Side-chain swaps in a minibinder against EutP

A protein surface that sets an exposed strand edge beside a helix poses a double problem. The strand offers backbone hydrogen bonds that demand close alignment, while the helix offers an uneven mix of nonpolar and charged side chains. The ethanolamine utilization protein EutP from Desulfovibrio presented such a site to a 94-residue minibinder. All structures and outcomes described here were computed predictions, and no binding was measured.

Target sequence: MNKVMLMGETGTGKGALMRVLGCDHVPRRAMAVEYCGRFIITPGEFLENRRFYSALITTAAEADILVLLQDATRGNSLFPPQFATMFNRRVAGLVTNCEAAGSKPERAERYLQNAGVREMLRVDCRTGAGVDAVRLLLA

Starting binder sequence: MEKILEETLDDVRVVVYAERRGDKDYIIVKVENLNTGNVVEADADLPVTDDSFYTIVVVDDRVAFVKFERRGGRLYPKVFLAEPEKDFSKFFNQ

Structure prediction before any mutation:
Amino acid sequence: MNKVMLMGETGTGKGALMRVLGCDHVPRRAMAVEYCGRFIITPGEFLENRRFYSALITTAAEADILVLLQDATRGNSLFPPQFATMFNRRVAGLVTNCEAAGSKPERAERYLQNAGVREMLRVDCRTGAGVDAVRLLLA
Amino acid sequence: MEKILEETLDDVRVVVYAERRGDKDYIIVKVENLNTGNVVEADADLPVTDDSFYTIVVVDDRVAFVKFERRGGRLYPKVFLAEPEKDFSKFFNQ
């Protein structure tokens, strides 16, 4: 079974995504790498401080695909330029909350592109938009 | 839940609990910085078909790297302390 590592700023929808993808427990959102079945969840705080990038690289070695989440309602991104090139793994991006009021999905896509992500999808877990495409991507 | 590890390395106490639930192991890793009293807990829900995995738990400026290996259907945790940014690669090569 393919293992999926999820990375994203705190509050960008990692939990909601895991829930719609069938995770049957709720991660604690601690300063720790957590697992639910095939999902590997990293703390958003590991993106906020470069001192923890080695933890991201170490964790990525366990994964078959890395998924970077960018919230379409946020005016900023924590992903530095070319962040995706740090990893020797397939990297995909998800633009979350893409149907929410005030969302700007094209801006979120530009942030992911700047981070070096070439493969991306739009998703909204509240409305269900894009969820089936995400399931196919992660199959 | 069964305690399968309790170990103190320098000023860090690590306790690991595990319980088999059907075709999965449910795991809790608790890491305490004894100098500050701060505790971080992490959960894992792993299929019994997985032979090994790692987790990384950060409490203050302490990093606990916990490696799990499965032998004969049982989990065997091993704990290492590291500094942020520096020592993780050696745990893959040991």

In the starting model, the binder's fourth strand paired with target Y35 and G37, and its fifth with target M31 and V33. A binder loop and helix lay along the target helix from R51 to A61. Each variant carried one swap and was compared with the baseline, the best design up to that point.

F92Y added a hydroxyl to a ring in the binder's helix that rested on target T58 and A61. Predicted affinity decreased, and the variant could not be placed reliably on the target. Burying a polar group may have been costly, but there were no dependable contacts to support that reading.

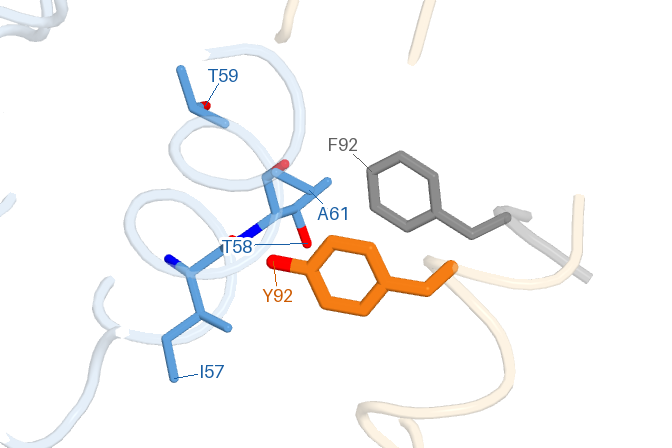
F92Y is laid onto the earlier pose near target I57, T58, T59 and A61, with the old side chain gray, the new one orange and target residues blue. Each close-up shows one of several predicted models, with close polar atoms joined by dashes; only those that persist from model to model count as bonds in the text.

K24Y replaced a third-strand lysine that had no consistent contact with the target. The swap was predicted to impair binding. The pose became uncertain, and the contacts offered no explanation.

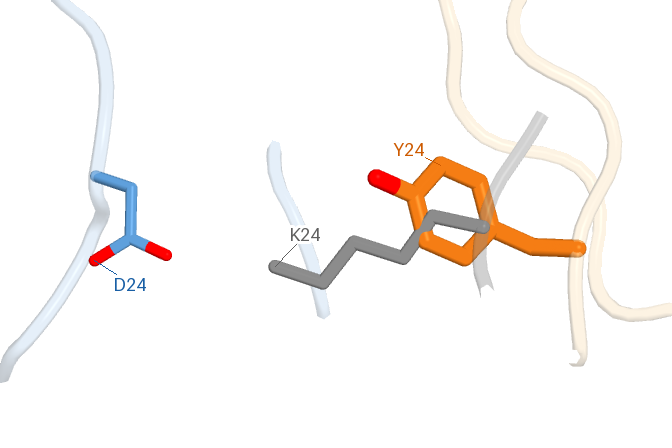
K24Y is shown with target D24.

K86D reversed the charge of a binder loop residue that only grazed target S54. Predicted affinity increased greatly, and this variant became the baseline. D86 made a backbone hydrogen bond to target S54, and binder D61 and E85 both gained salt bridges with target R51, although binder F53 left target Y35. Removing a positive charge probably made this region a better host for the arginine, so much of the benefit may have been indirect.

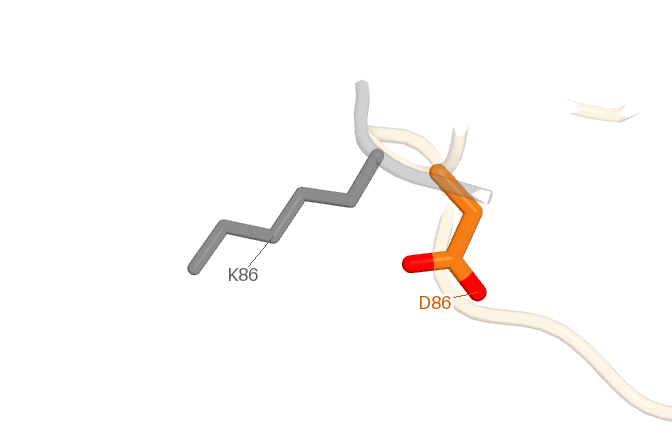
K86D is shown with no target residue close enough to be drawn.

A42L enlarged a fourth-strand alanine that lightly touched target A32, V33 and E34. A large decrease in predicted affinity followed. The leucine packed against target A32 and E34, and binder D43 reached target H25 but lost its backbone pairing with target Y35. The added bulk seemed to pry the strands apart.

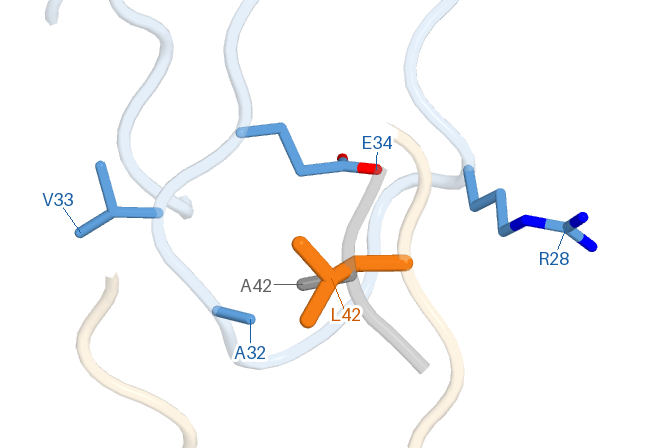
A42L is shown with target R28, A32, V33 and E34.

I56V shortened a fifth-strand residue that paired with the backbone of target V33 and lay against target A55 and T58. Predicted affinity decreased. Valine kept the pairing and the A55 contact but no longer reached T58, and the salt bridge from binder D61 to target R51 disappeared. The extra carbon of isoleucine probably filled useful space against the helix.

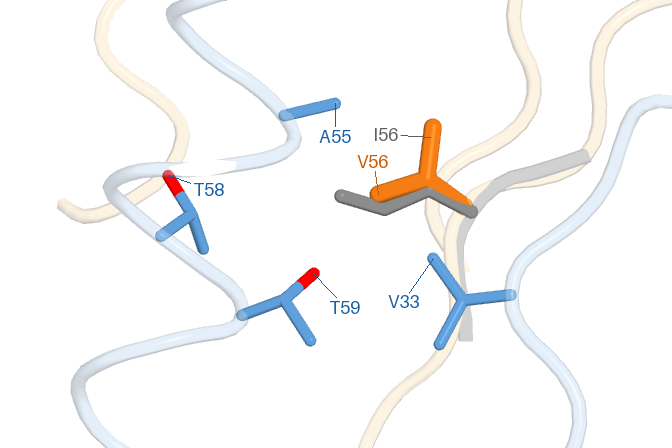
I56V is shown among target V33, A55, T58 and T59.

A44K put a long, charged side chain where a fourth-strand alanine met target Y35. This was predicted to impair binding severely. Lysine still touched the tyrosine, but the binder shifted, suggesting that the original arrangement had too little room for it.

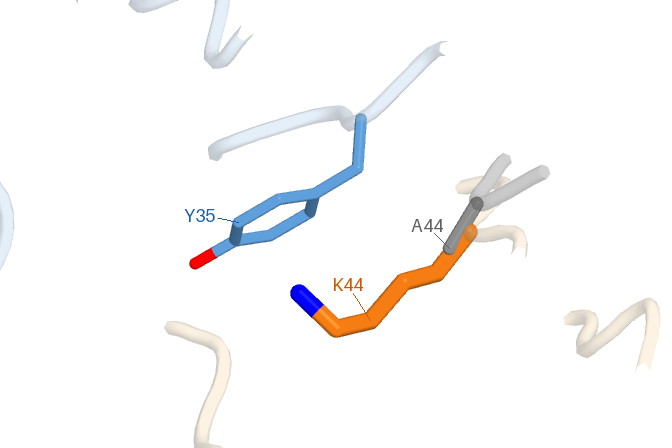
A44K is shown beside target Y35.

A42G removed the binder methyl group that sat near target A32, V33 and E34. Predicted affinity decreased. Glycine stayed in marginal contact with A32 and E34, and binder E85 gained a backbone hydrogen bond to target S54. Since leucine had also fared badly, alanine may have been a compromise, small enough to fit yet better than flexible glycine at holding a strand.

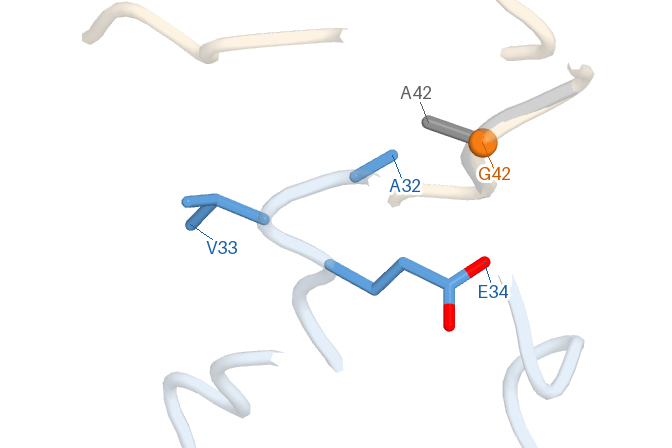
A42G is shown with target A32, V33 and E34.

E85G deleted a binder loop side chain that lay against target R51 and formed a salt bridge with it. The swap was predicted to impair binding. Glycine made a backbone hydrogen bond with the arginine, and binder D45 gained contact with target C36, but these apparently did not replace the charge pair.

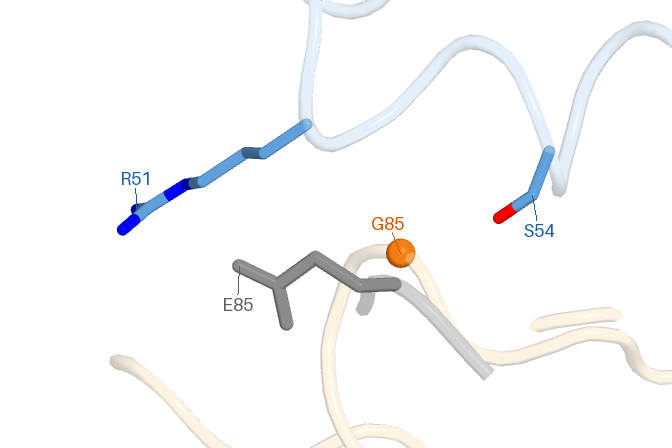
E85G is shown with target R51 and S54.

E85N exchanged the same partner of target R51 for a shorter, neutral amide. Predicted affinity decreased sharply. The binder adopted a different pose, in which N85 hydrogen-bonded to target Q82. Both swaps at this position were consistent with a need for the glutamate's charge and reach.

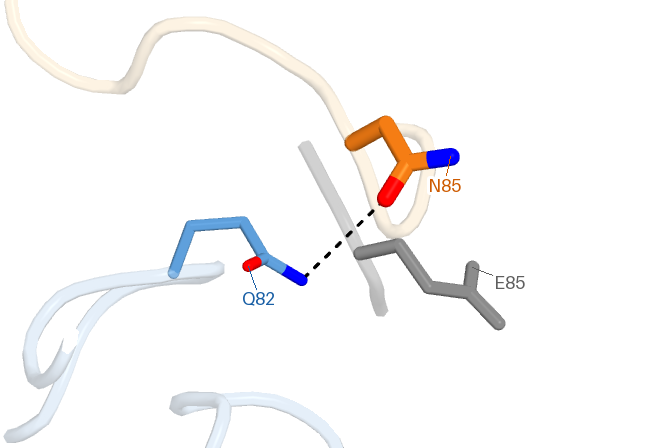
E85N is shown near target Q82, with the old binder laid onto the new pose.

D43N neutralized a fourth-strand aspartate that formed a salt bridge with target R28 and backbone hydrogen bonds with target E34 and Y35, while sitting near the negative charge of E34. Predicted affinity was essentially unchanged, and the baseline was kept. Asparagine preserved the backbone bonds, lost R28 and added a hydrogen bond to E34, while binder D45 gained contacts with target C36 and G37. The lost attraction was plausibly offset by these gains and by relief from repulsion.

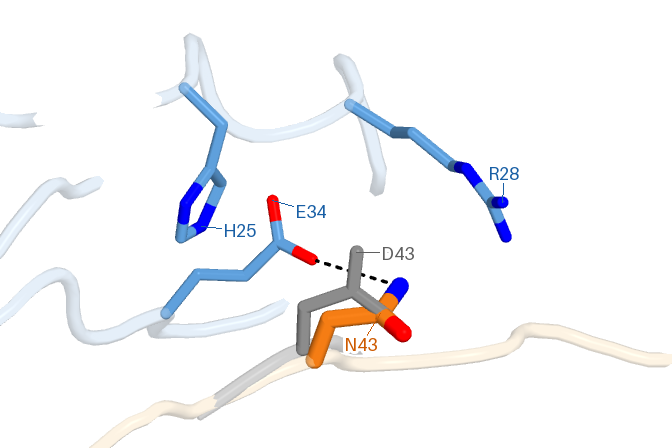
D43N is shown with target H25, R28 and E34.

F65H placed a more polar ring on the binder's sixth strand, where phenylalanine just brushed target T58. The predicted impairment was large, and no reliable pose emerged. So slight a contact could not explain it, though the phenylalanine may have supported the binder's own fold.

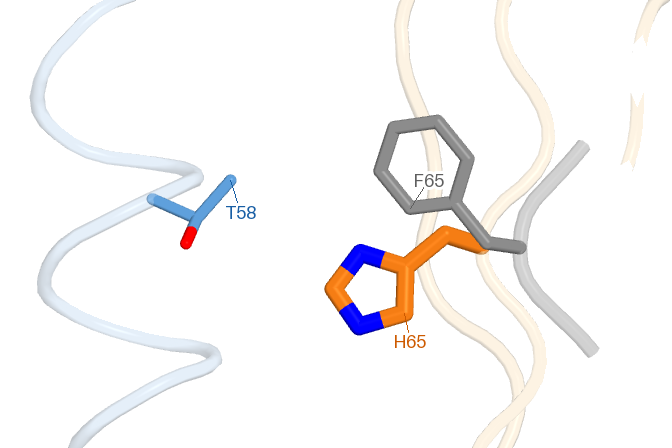
F65H is shown beside target T58.

D45I replaced a fourth-strand aspartate that lay near the like charge of target D24 and paired through its backbone with target Y35 and G37. The swap was predicted to improve binding and joined K86D in the baseline. Isoleucine kept the pairing, and both it and binder D43 now packed against target H25. Reduced repulsion, added packing and the strand preference of a branched side chain could each have contributed.

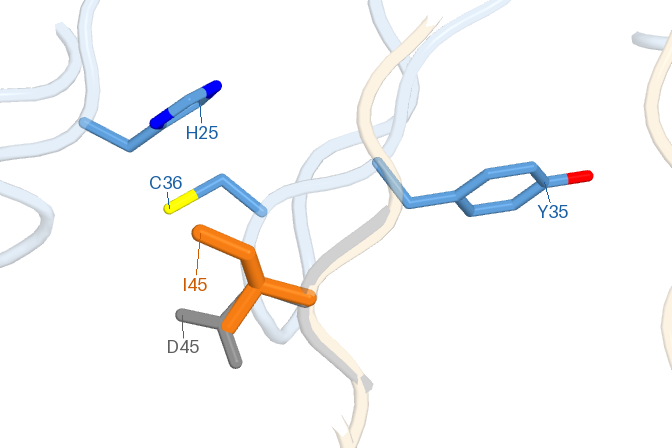
D45I is shown with target H25, Y35 and C36.

D61E lengthened a binder loop acid that formed a salt bridge with target R51. Predicted affinity held about level, and the swap was not carried forward. Glutamate made the same bridge, suggesting that the loop could accommodate either length.

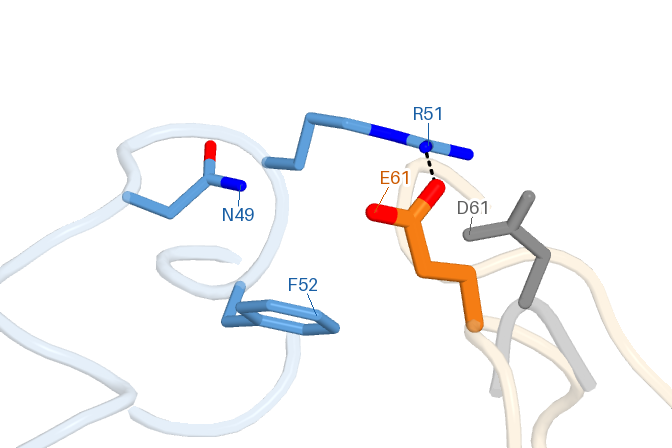
D61E is shown with target N49, R51 and F52.

P84R introduced arginine where a binder loop proline nestled against target R51 and F52. Predicted affinity decreased steeply. The new side chain found no stable partner, and binder E85 lost its salt bridge with target R51. Positive charge beside that arginine, loss of the proline's rigid shape, or both may have unsettled the loop.

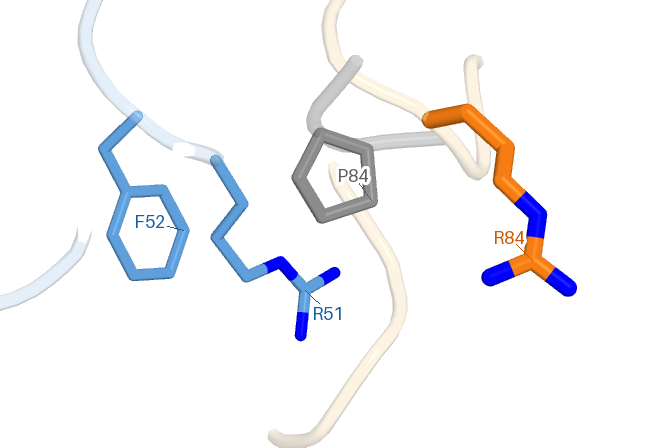
P84R is shown with target R51 and F52.

D43P replaced the binder aspartate that by then touched target H25 and R28 and made backbone hydrogen bonds with target E34 and Y35. It was predicted to impair binding. Proline packed against H25, R28 and E34 and still paired with Y35, but the salt bridge to R28 and the hydrogen bonds to H25 and E34 were gone. Unlike asparagine, proline cannot donate a hydrogen bond, which probably left the lost charge pair uncompensated.

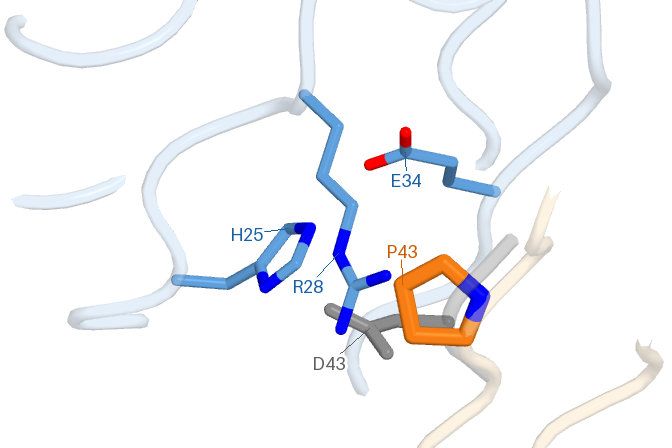
D43P is shown with target H25, R28 and E34.

F53I changed a fifth-strand ring that made only glancing contact with target E62. There was no appreciable change in predicted affinity, so the baseline stood. Isoleucine reached target Y35 and binder I45 met target C36, while the hydrogen bonding between binder Y54 and target E62 was rearranged. The extra packing apparently brought little net benefit.

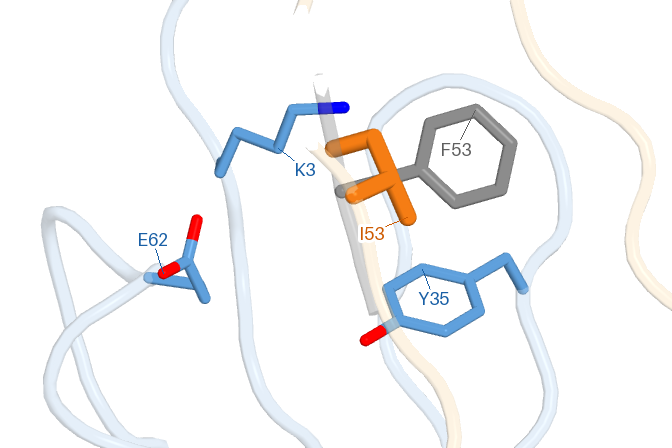
F53I is shown with target K3, Y35 and E62.

A44Y set an aromatic ring in place of the binder alanine facing target Y35. Predicted affinity decreased greatly. The new tyrosine touched Y35 and hydrogen-bonded to the backbone of target V33, but binder D43 lost target H25, and binder E41 no longer packed against target R28. As with lysine, size was the likely difficulty.

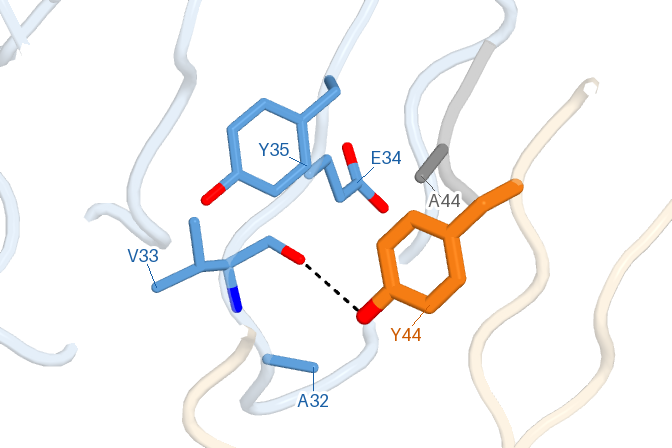
A44Y is shown with target A32, V33, E34 and Y35.

F88I replaced a ring in the binder's helix that covered target S54, A55 and T58. The swap was predicted to impair binding. Isoleucine reached only T58, suggesting that this patch called for breadth as well as nonpolar character.

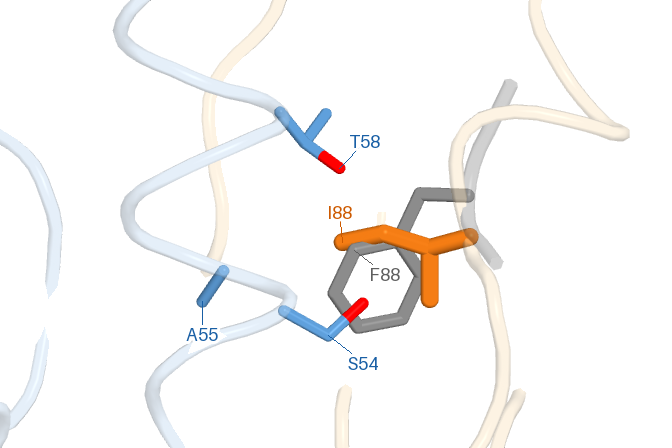
F88I is shown with target S54, A55 and T58.

The best design overall was D45I/K86D, which had a confidently modelled interface and was predicted to bind far better than the starting binder.

Final binder sequence: MEKILEETLDDVRVVVYAERRGDKDYIIVKVENLNTGNVVEADAILPVTDDSFYTIVVVDDRVAFVKFERRGGRLYPKVFLAEPEDDFSKFFNQ

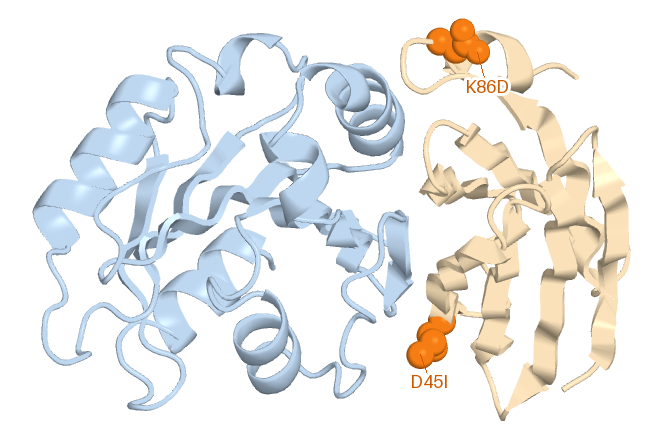
The final complex is shown with the target pale blue, the binder pale orange and the D45I/K86D side chains as orange spheres.

The predictions favored a binder that preserved backbone pairing with target M31, V33, Y35 and G37 through its positions 58, 56, 43 and 45. Along the fourth strand, they favored alanine at 42 and 44, a hydrogen-bonding aspartate or asparagine at 43, and isoleucine over an acid at 45, near target D24 and H25. Against the target helix, they favored ample nonpolar side chains, namely binder I56, F88 and F92, with F65 nearby. Around target R51, they favored acids at binder 61, 85 and 86, with proline at 84.

The changes to avoid, by the same predictions, were bulk at binder 42 or 44, glycine at 42, proline at 43, positive charge at 84 or 86, loss of the acid at 85, and smaller or more polar residues facing the helix. New contacts did not raise predicted affinity when they came at the expense of strand pairing or the salt bridges to target R51.